The target was dihydrofolate reductase from Pseudomonadota, a member of the enzyme family that reduces dihydrofolate to tetrahydrofolate. The modelled binding site lay along a strand and its adjoining loops, with a helix to one side, and offered a mixture of nonpolar surface, exposed backbone and charged side chains. The binder was an antibody Fv made of heavy-chain (HC) and light-chain (LC) variable domains.

Target sequence: MSPSLIYHVTSSLDGYIARPDGHIDWFASLRQADEEYSFQYFYSGIDALLMGRGTYEALLKRGGAWPYPGKPCVVLTRLPLPRASDEVQLTHCTPAQAVAALGEAGFQRVWLVGGSLLAGSCYTAGLIDEVVINLVPHLLGAGIPLLATGMERSLTLSDQRRFNSGTLQVHYKVQNPASQQSPSRINAA

Starting design: VH: QVQLVQSGAEVKKPGASVKVSCKASGYTFTDYLMHWVRQAPGQGLEWIGYIDPEDGDTYYNQKFKNRVTMTRDTSTSTAYMELSRLRSEDTAVYYCARTMPDGFSSPYTMAIWGQGTTLTVSS VL: DIQMTQSPSSLSASVGDRVTITCKASQSLSYLGLNFLNWYQQKPGKAPKLLIYAASNLQSGVPSRFSGSGSGTDFTLTISPVQAEDFATYYCQQQYDFPLTFGAGTKLELK

This is the structural model for those sequences.
């Protein structure tokens, strides 16, 4: 059975998830306790993680203990990178194949961690079921976009909340066409 | 149909370099990884590395890291492997091999093989 | 590096026999119940030919008398019944971690 794929990400008001060099200094140090509790609640309902190369590299560069213990994590990359934990698997295949493998393993809710290219590929393939955006009250001016593609899609608002930092969280369900789309190229942008 | 045709046999002296070519046909060259594998006489198979023809990214077995260079020419659909500072133990048949279509548990499966290029390194 | 140990190094069989070749990895090749192991056949003077990928999936064009099984560290290639064209050397290969590594091979000879 196909799992729910949830793109849960933090964005500037003008639609960027990171500076052009991948830094997230503009929001990471400013997160407050209510945002942490909200994330913990979200995370407790997640069965597995899916991320691209850029997001994984950023986590490796931070150092320290692996931040997502107890959940399988699939990294889609053609570049061989160190395995940060026994729970991490690096492979290269289409996003549809990765989601299918997680569904066959019995997982129901998968967090699409990022980044922009993988999210764009998943979006284009009609794989994203929910989008949860934390809109930080910051205009970045330039950066890595929320999604790498511009394909038009309708969304349905399902929830919203405001955090003490002024960050707005919005929950959208994605109105996908029928689920019979062919796999797209991994690096579609 | 899908075919990998390698360059002819080479005889080299220790310390020299060799460059083996692998010309691909019958498919979109940039869509699949190209591996290089060698086999010494009477021995098993040893993986050397791969190149992604789309962007030219490479990954080498550390055993060869300082002596191997893999390149490609997308206009001729040809992959190349150059091995430098040759030693007698580099005597082997060298194969190029293309992956099968992507799969979660088969990301590096070598489905299509070239005919092999024999390298002899002797003084 | 993941070491791949094949056994036996050689064996003899007659046409019609059932043959089992084993491959043991120095660490698990499994993730989420999926196994990162391939089997190849090689005849003298020829390039290897892919038989089985992901431990148990037959490559297109490979006869159903070939089958693969196993998980974790222990894997098996079975040929039943053996045909005349099956006398060759068989290699397992892991794709779980880099460098990619092969077993030393198992030579199947006509009895």
């Amino acid at each position: 059975m196909s799992p729910s794929l949830i793109y849960h990400v933090t964005s500037s008001l003008d639609g960027y998830i990171a500076r052009p060099d991948g830094h997230i200094d503009w929001f990471a140090s400013l997160r407050q306790a209510d945002e942490e509790y909200s994330f913990q609640y979200f995370y407790s309902g997640i069965d597995a993680l899916l991320m691209g190369r850029g997001t994984y590299e950023a986590l490796l560069k931070r150092g320290g203990a692996w931040p997502y213990p107890g959940k399988p994590c699939v990294v889609l990359t053609r570049l061989p990178l160190p395995r940060a934990s026994d729970e991490v698997q690096l492979t290269h295949c289409t996003p549809a194949q990765a989601v299918a493998a997680l569904g066959e393993a019995g997982f129901q809710r998968v967090w699409l961690v990022g980044g922009s290219l993988l999210a764009g590929s998943c979006y284009t393939a009609g794989l994203i079921d929910e989008v949860v955006i934390n809109l930080v009250p910051h205009l970045l001016g330039a950066g890595i976009p929320l999604l790498a593609t511009g394909m038009e899609r309708s969304l349905t608002l399902s929830d919203q909340r405001r955090f003490n930092s002024g960050t707005l969280q919005v929950h959208y369900k994605v109105q996908n066409p029928a689920s019979q789309q062919s796999p797209s190229r991994i690096n579609a942008a | 149909q899908v075919q990998l045709v390698q360059s002819g046999a080479e005889v080299k002296k220790p310390g020299a370099s060799v460059k083996v070519s692998c010309k691909a046909s019958g498919y979109t060259f940039t869509d699949y990884l190209m591996h290089w594998v060698r086999q010494a006489p009477g021995q098993g198979l040893e993986w050397i590395g791969y190149i992604d023809p789309e962007d030219g990214d490479t990954y080498y077995n550390q055993k060869f890291k300082n002596r191997v260079t893999m390149t490609r020419d997308t206009s001729t659909s040809t992959a190349y492997m150059e091995l430098s500072r040759l030693r007698s133990e580099d005597t082997a048949v060298y194969y190029c091999a293309r992956t099968m279509p992507d799969g979660f548990s088969s990301p590096y499966t070598m489905a299509i093989w070239g005919q092999g290029t024999t390298l002899t390194v002797s003084s | 590096d993941i070491q791949m140990t094949q056994s036996p190094s050689s064996l003899s069989a007659s046409v019609g026999d059932r043959v089992t070749i084993t491959c043991k990895a120095s660490q698990s090749l499994s993730y989420l119940g999926l196994n990162f192991l391939n089997w190849y056949q090689q005849k003298p003077g020829k390039a290897p030919k892919l038989l089985i990928y992901a431990a148990s999936n037959l490559q297109s064009g490979v006869p159903s008398r070939f089958s693969g099984s196993g998980s974790g560290t222990d894997f098996t290639l079975t040929i039943s019944p053996v045909q005349a064209e099956d006398f060759a050397t068989y290699y397992c290969q892991q794709q779980y971690d880099f460098p990619l590594t092969f077993g030393a091979g198992t030579k199947l000879e006509l009895k």

All structures and changes in binding described here were computed by a structure prediction model, not measured. Residues are numbered sequentially along each chain rather than by an antibody scheme, and those without an HC or LC label belong to the target. Each mutant was made from, and compared with, the best design up to that point, called the working design.

In the starting model, CDR-H3 lay against T91, H92 and C93, with HC F104 also reaching V74, A98 and A101. CDR-H2 supplied salt bridges, from HC D52 and HC E54 to R78 and from HC D57 to R53. In CDR-L1, LC Y31 rested on E87, V88 and Q89, and LC L32 on P72, A105 and F107, while CDR-L3 met P80 and R83.

HC P107L, in CDR-H3, left computed binding essentially unchanged. The proline had packed against H92 and hydrogen-bonded to it through its backbone, whereas the leucine lay against both T91 and H92 without that bond. Other contacts shifted in both directions: HC D102, for example, gained a salt bridge to R78 but lost its backbone hydrogen bond to Q97. These exchanges may have cancelled out, and the proline was retained.

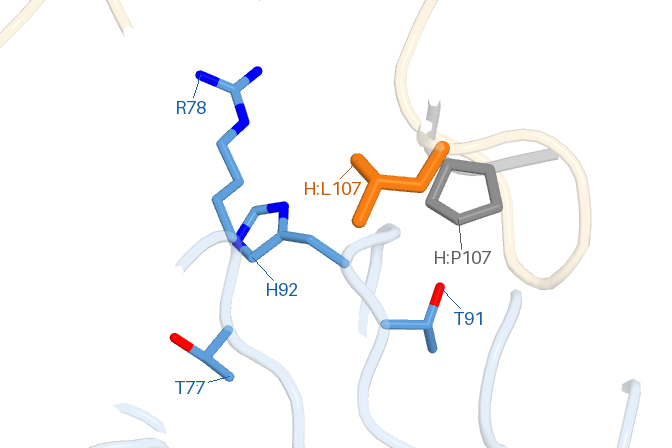
HC P107L near T77, R78, T91 and H92, with the old side chain in gray, the new one in orange and target residues in blue. In every panel, a dashed line is a polar contact in that particular model; the description keeps to bonds found in a majority of the models.

The combination HC F104W + LC Y31I + LC L32Y was predicted to be severely damaging. The model could not place this mutant reliably, so its contacts could not be assessed. All three original residues had been well engaged: HC F104 on the nonpolar patch around V74, LC L32 beside F107, and LC Y31 hydrogen-bonded to the backbone of C73 and E87. Enlarging two fitted side chains while removing the ring from a third plausibly spoiled the match in shape, although no single mutation could be blamed. None was kept.

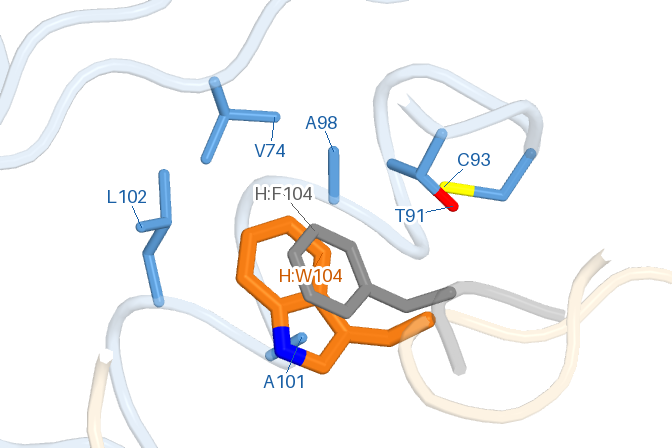
HC F104W with target residues V74, T91, C93, A98, A101 and L102.

With HC L33M + HC G103N + LC Y31A, computed binding went down. In CDR-H1, HC L33 had rested on H92, but the methionine found no consistent partner. HC N103, like the glycine before it, only grazed the target. LC A31 still touched Q89 but lacked the tyrosine's hydrogen bonds and its packing on E87 and V88, and neighbouring LC L32 lost A105. Reduced packing by both chains was a likely cause, and the starting sequence remained the working design.

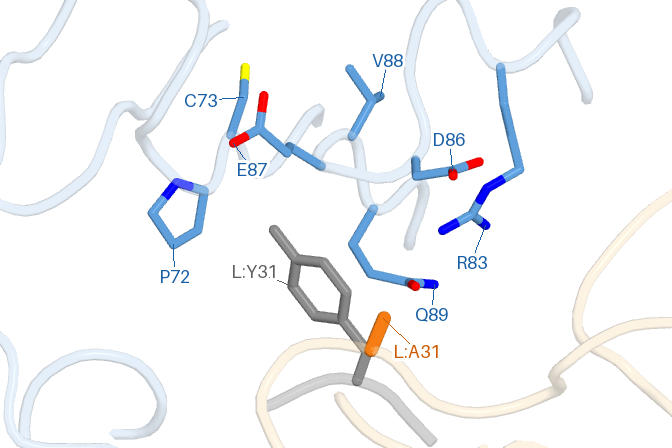
LC Y31A with nearby target residues, including C73, E87, V88 and Q89.

The CDR-L1 mutation LC L34Y was predicted to be advantageous. Leucine had scarcely reached A101, in the helix bordering the site, whereas tyrosine packed against it and hydrogen-bonded to its backbone. The longer side chain appeared to close a gap at the edge of the interface. This mutant became the working design.

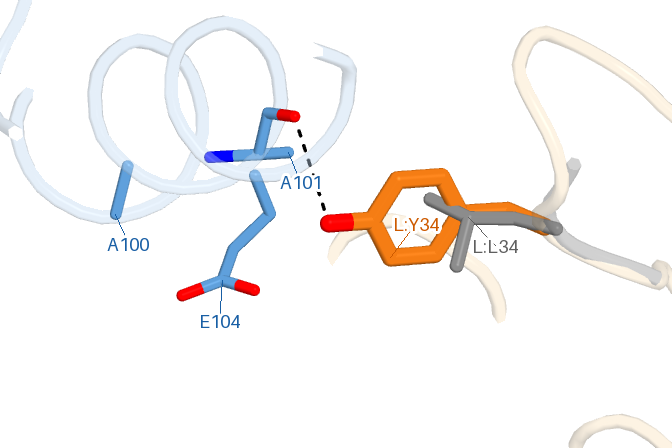
LC L34Y beside target residues A100, A101 and E104.

LC Y31F was predicted to be tolerated, with no clear gain or loss. Removing the hydroxyl eliminated the hydrogen bonds to the backbone of C73 and E87, but the ring stayed on E87 and Q89 and now met P72 and V74 in place of V88. Elsewhere, LC Y34 gained a hydrogen bond to E104, and R83 exchanged a hydrogen bond with LC Y96 for a salt bridge with LC D97. The hydroxyl thus seemed dispensable when the ring was present. The working design kept its tyrosine at this step.

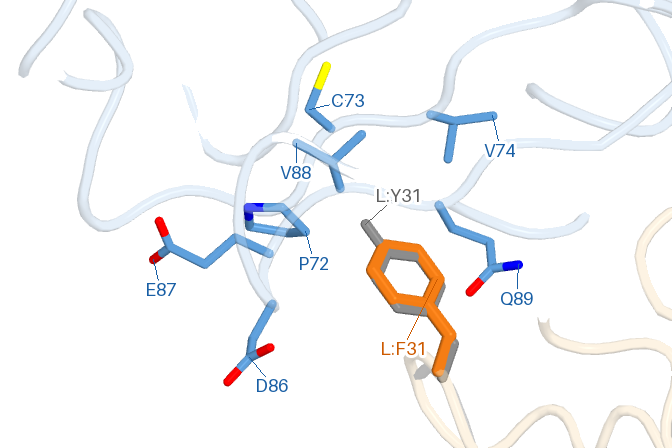
LC Y31F among target residues P72, C73, V74 and D86 to Q89.

Computed binding fell sharply for HC D102F + HC G103D + LC Y31L, and the mutant was discarded. HC D102 had hydrogen-bonded to H92 and packed on H92 and C93, HC G103 had skimmed the same loop, and LC Y31 had covered E87 to Q89. No dependable arrangement of the new complex emerged. Loss of the aromatic ring in CDR-L1 or an altered CDR-H3 conformation could have contributed, but there were no contacts with which to test either idea.

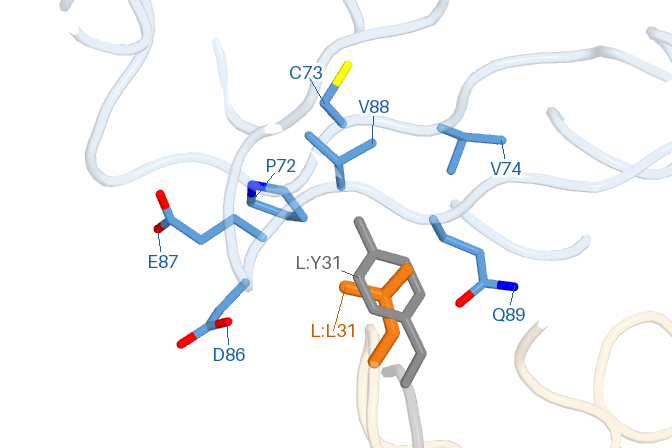
LC Y31L with target residues P72 to V74 and D86 to Q89.

HC D102G + LC L32Y + LC D97P was predicted to be strongly damaging. Its position on the target was too uncertain for new contacts to be assigned. The mutations removed the side chain that HC D102 had placed on H92 and C93, enlarged the leucine lying against P72, A105 and F107, and put proline at a CDR-L3 position that had only brushed R83. Crowding at LC position 32 was one possible explanation, and changed loop flexibility from glycine or proline was another. The working design was unchanged.

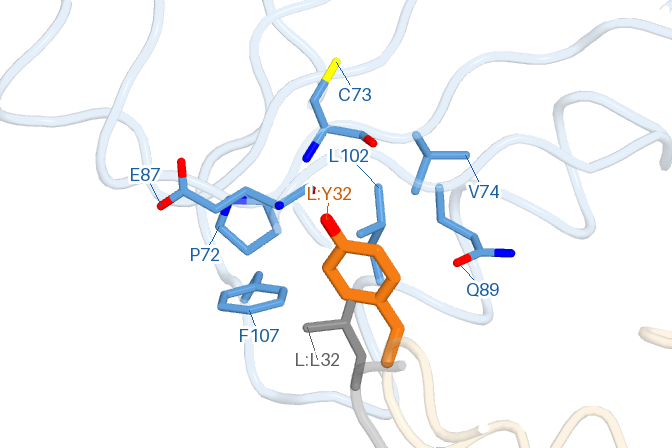
LC L32Y, with the mutant superimposed on the working design's pose, near P72, C73, V74, E87, Q89, L102 and F107.

For HC D102K + LC Y31F + LC F98V, computed binding went up. HC K102 preserved the packing on H92 and C93 without the aspartate's hydrogen bonds, and LC F31 traded the tyrosine's hydrogen bonds for contact with P72 and V74. In CDR-L3, where LC F98 had touched only P80, the smaller valine lay along P80, L81 and P82. HC Y50 gained packing on L79 and HC T30 a backbone hydrogen bond to R78, while HC Y59 lost P80 and LC Y34 lost its hydrogen bond to A101. Because LC Y31F alone had been neutral, the gain probably involved one or both of its partners, perhaps through a better fit around the P80 loop. All three mutations were carried forward.

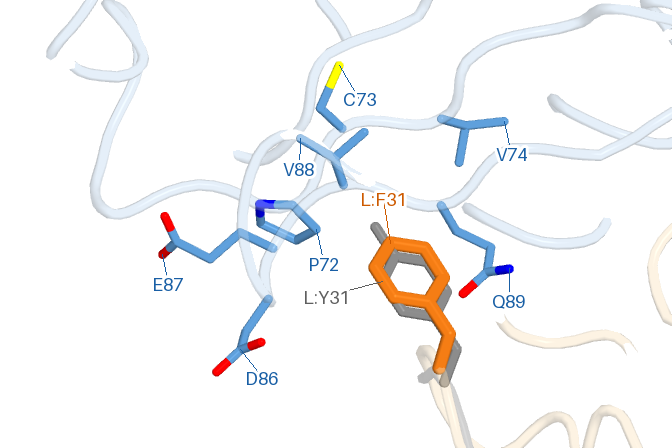
LC Y31F in the triple mutant, with target residues including P72, V74, E87, V88 and Q89.

LC Y34R made no appreciable difference to computed binding. Arginine packed on A101 as tyrosine had and added a salt bridge to E104, while HC D57 picked up L79 and LC L32 picked up L102. Reaching A101, which both long side chains did better than leucine, may have been what mattered here. An exposed salt bridge often adds little because both charges must give up some hydration. Tyrosine stayed in the working design.

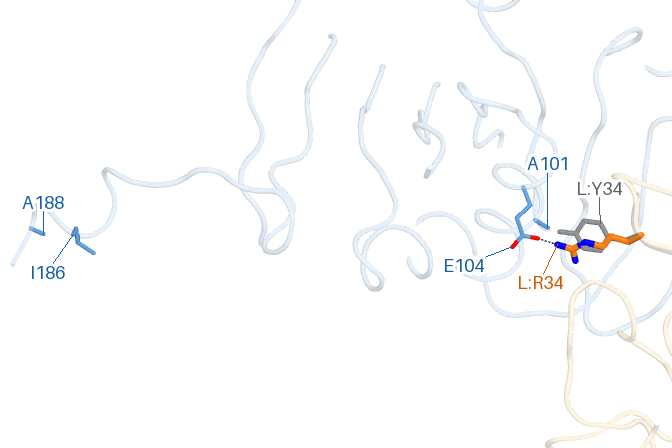
LC Y34R with target residues A101, E104, I186 and A188.

The mutant HC T30I + HC S105Q + LC Y53K was predicted to be damaging and was not adopted. HC I30 maintained the threonine's backbone hydrogen bond to R78. Neither HC position 105 in CDR-H3 nor LC position 53 in the framework had a persistent target contact before or after mutation, and LC Y34 even gained a hydrogen bond to E104. The contacts did not explain the decline.

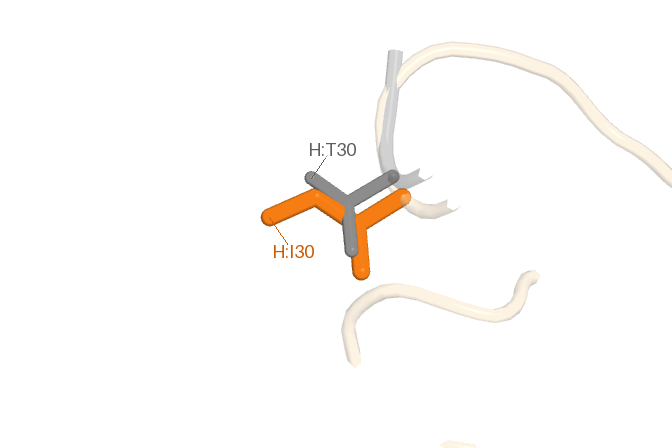
HC T30I, with no target residue near enough to be shown.

Computed binding held steady with HC K102R. Arginine lay on H92 and C93, as lysine had, and extended to T94. The two long, basic side chains appeared interchangeable on this loop, and lysine was retained.

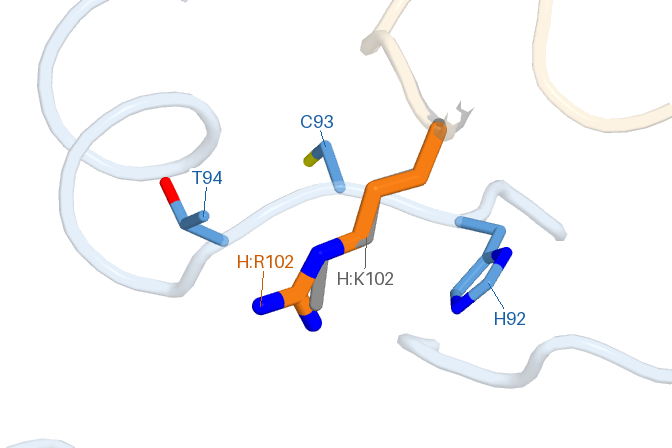
HC K102R beside target residues H92, C93 and T94.

LC L100F, in CDR-L3, raised computed binding. The leucine had made no lasting contact with the target, but phenylalanine reached P80. HC E54 also gained packing on R78, while LC V98 lost L81. Aromatic faces pack well against proline rings, so the new contact was a reasonable explanation, possibly using room left by the earlier LC F98V. The mutation joined the working design.

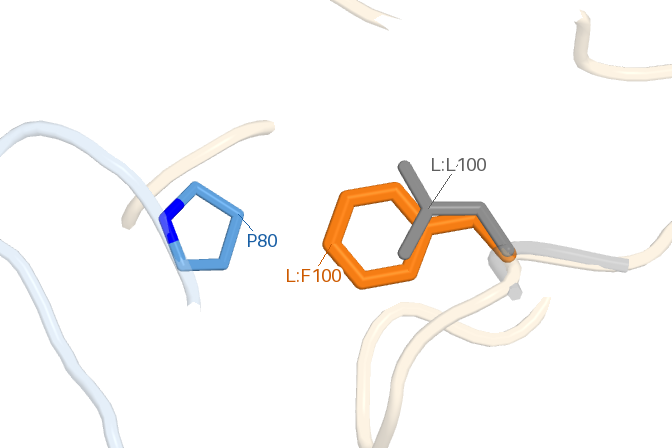
LC L100F next to target residue P80.

With HC K102N + LC F31I + LC L32Y, computed binding went down steeply. HC N102 kept the lysine's packing on H92 and C93 and added a hydrogen bond to the H92 backbone. CDR-L1 changed more extensively. LC I31 held E87 and Q89 but lost P72 and V74, and LC Y32 gave up the leucine's contact with A105 to pack on P72, V74, Q89 and F107 and hydrogen-bond to the backbone of C73 and E87. The new tyrosine had largely taken over the site of the ring at LC position 31, suggesting an unfavorable shift of the loop, although the mutations were not tested separately. LC Y96 also lost a backbone hydrogen bond to Q89. The mutant was set aside.

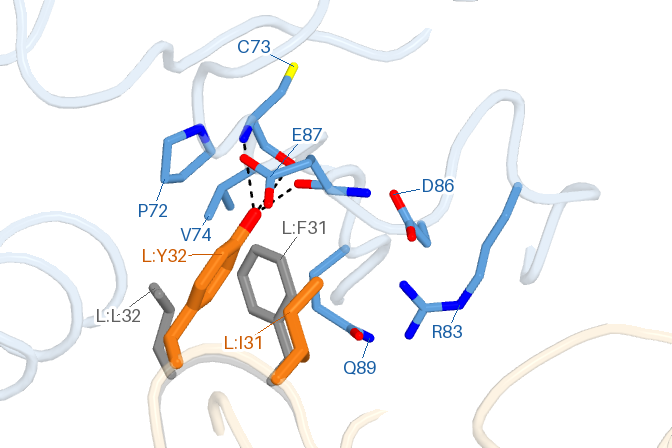
LC F31I + LC L32Y with target residues including P72, C73, V74, E87 and Q89.

HC K102G + HC G103E + LC V98S was predicted to be tolerated. The lysine's packing on H92 and C93 and the backbone hydrogen bond from HC G103 to H92 gave way to glancing contacts. LC S98 replaced the valine's packing on P80 and P82 with a hydrogen bond to the P80 backbone, and packing of HC E54 on R78 and LC F31 on V74 was lost. Either these contacts contributed little or the mutations compensated for one another. The mutant was not carried forward.

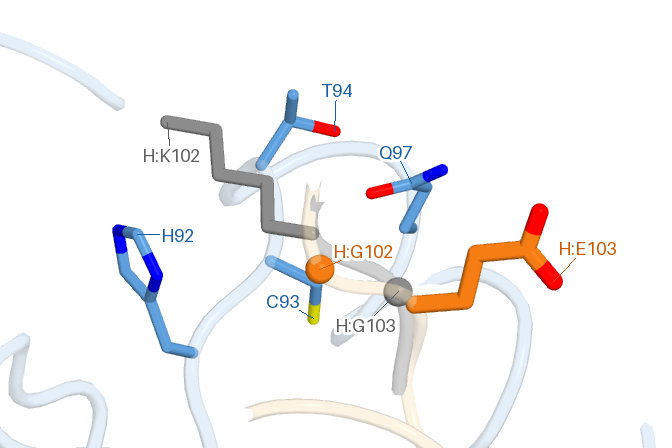
HC K102G + HC G103E near target residues H92, C93, T94 and Q97.

The best design overall carried HC D102K + LC Y31F + LC L34Y + LC F98V + LC L100F. Its computed binding was far above that of the starting design, and its interface was modelled with confidence.

Final design: VH: QVQLVQSGAEVKKPGASVKVSCKASGYTFTDYLMHWVRQAPGQGLEWIGYIDPEDGDTYYNQKFKNRVTMTRDTSTSTAYMELSRLRSEDTAVYYCARTMPKGFSSPYTMAIWGQGTTLTVSS VL: DIQMTQSPSSLSASVGDRVTITCKASQSLSFLGYNFLNWYQQKPGKAPKLLIYAASNLQSGVPSRFSGSGSGTDFTLTISPVQAEDFATYYCQQQYDVPFTFGAGTKLELK

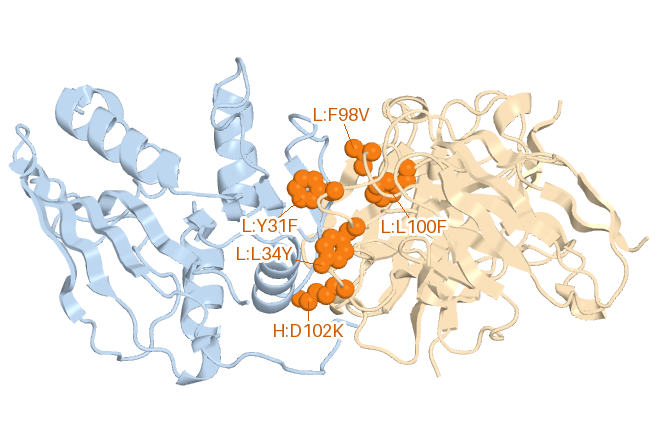
The whole final complex, with the target in pale blue, the binder in pale orange and side chains that differ from the start as orange spheres.

Taken together, the predictions favored a binder that covered the target's nonpolar patches with side chains of suitable reach. The clearest evidence came from single mutations, which supported phenylalanine at LC 100 against P80 and a long residue, tyrosine or arginine, at LC 34 against A101. The modelled interface also rested on HC F104 over V74, T91, C93 and A101, on HC Y50 and HC Y108 around P80, and on acidic HC D52, HC E54 and HC D57 facing R78 and R53, although none of these was varied alone. There was more latitude at HC 107, which accepted proline or leucine, and at HC 102, which accepted lysine or arginine and, in one combination, glycine. Valine or serine at LC 98 was likewise accommodated alongside other mutations.

In CDR-L1, the predictions favored an aromatic ring at LC 31, with or without a hydroxyl, next to leucine at LC 32. Every mutant with an aliphatic residue at LC 31 lost computed binding, and every one with tyrosine at LC 32 lost it heavily, as did the only one with tryptophan at HC 104. These were the substitutions to avoid, with the reservation that each was seen only in combination with others.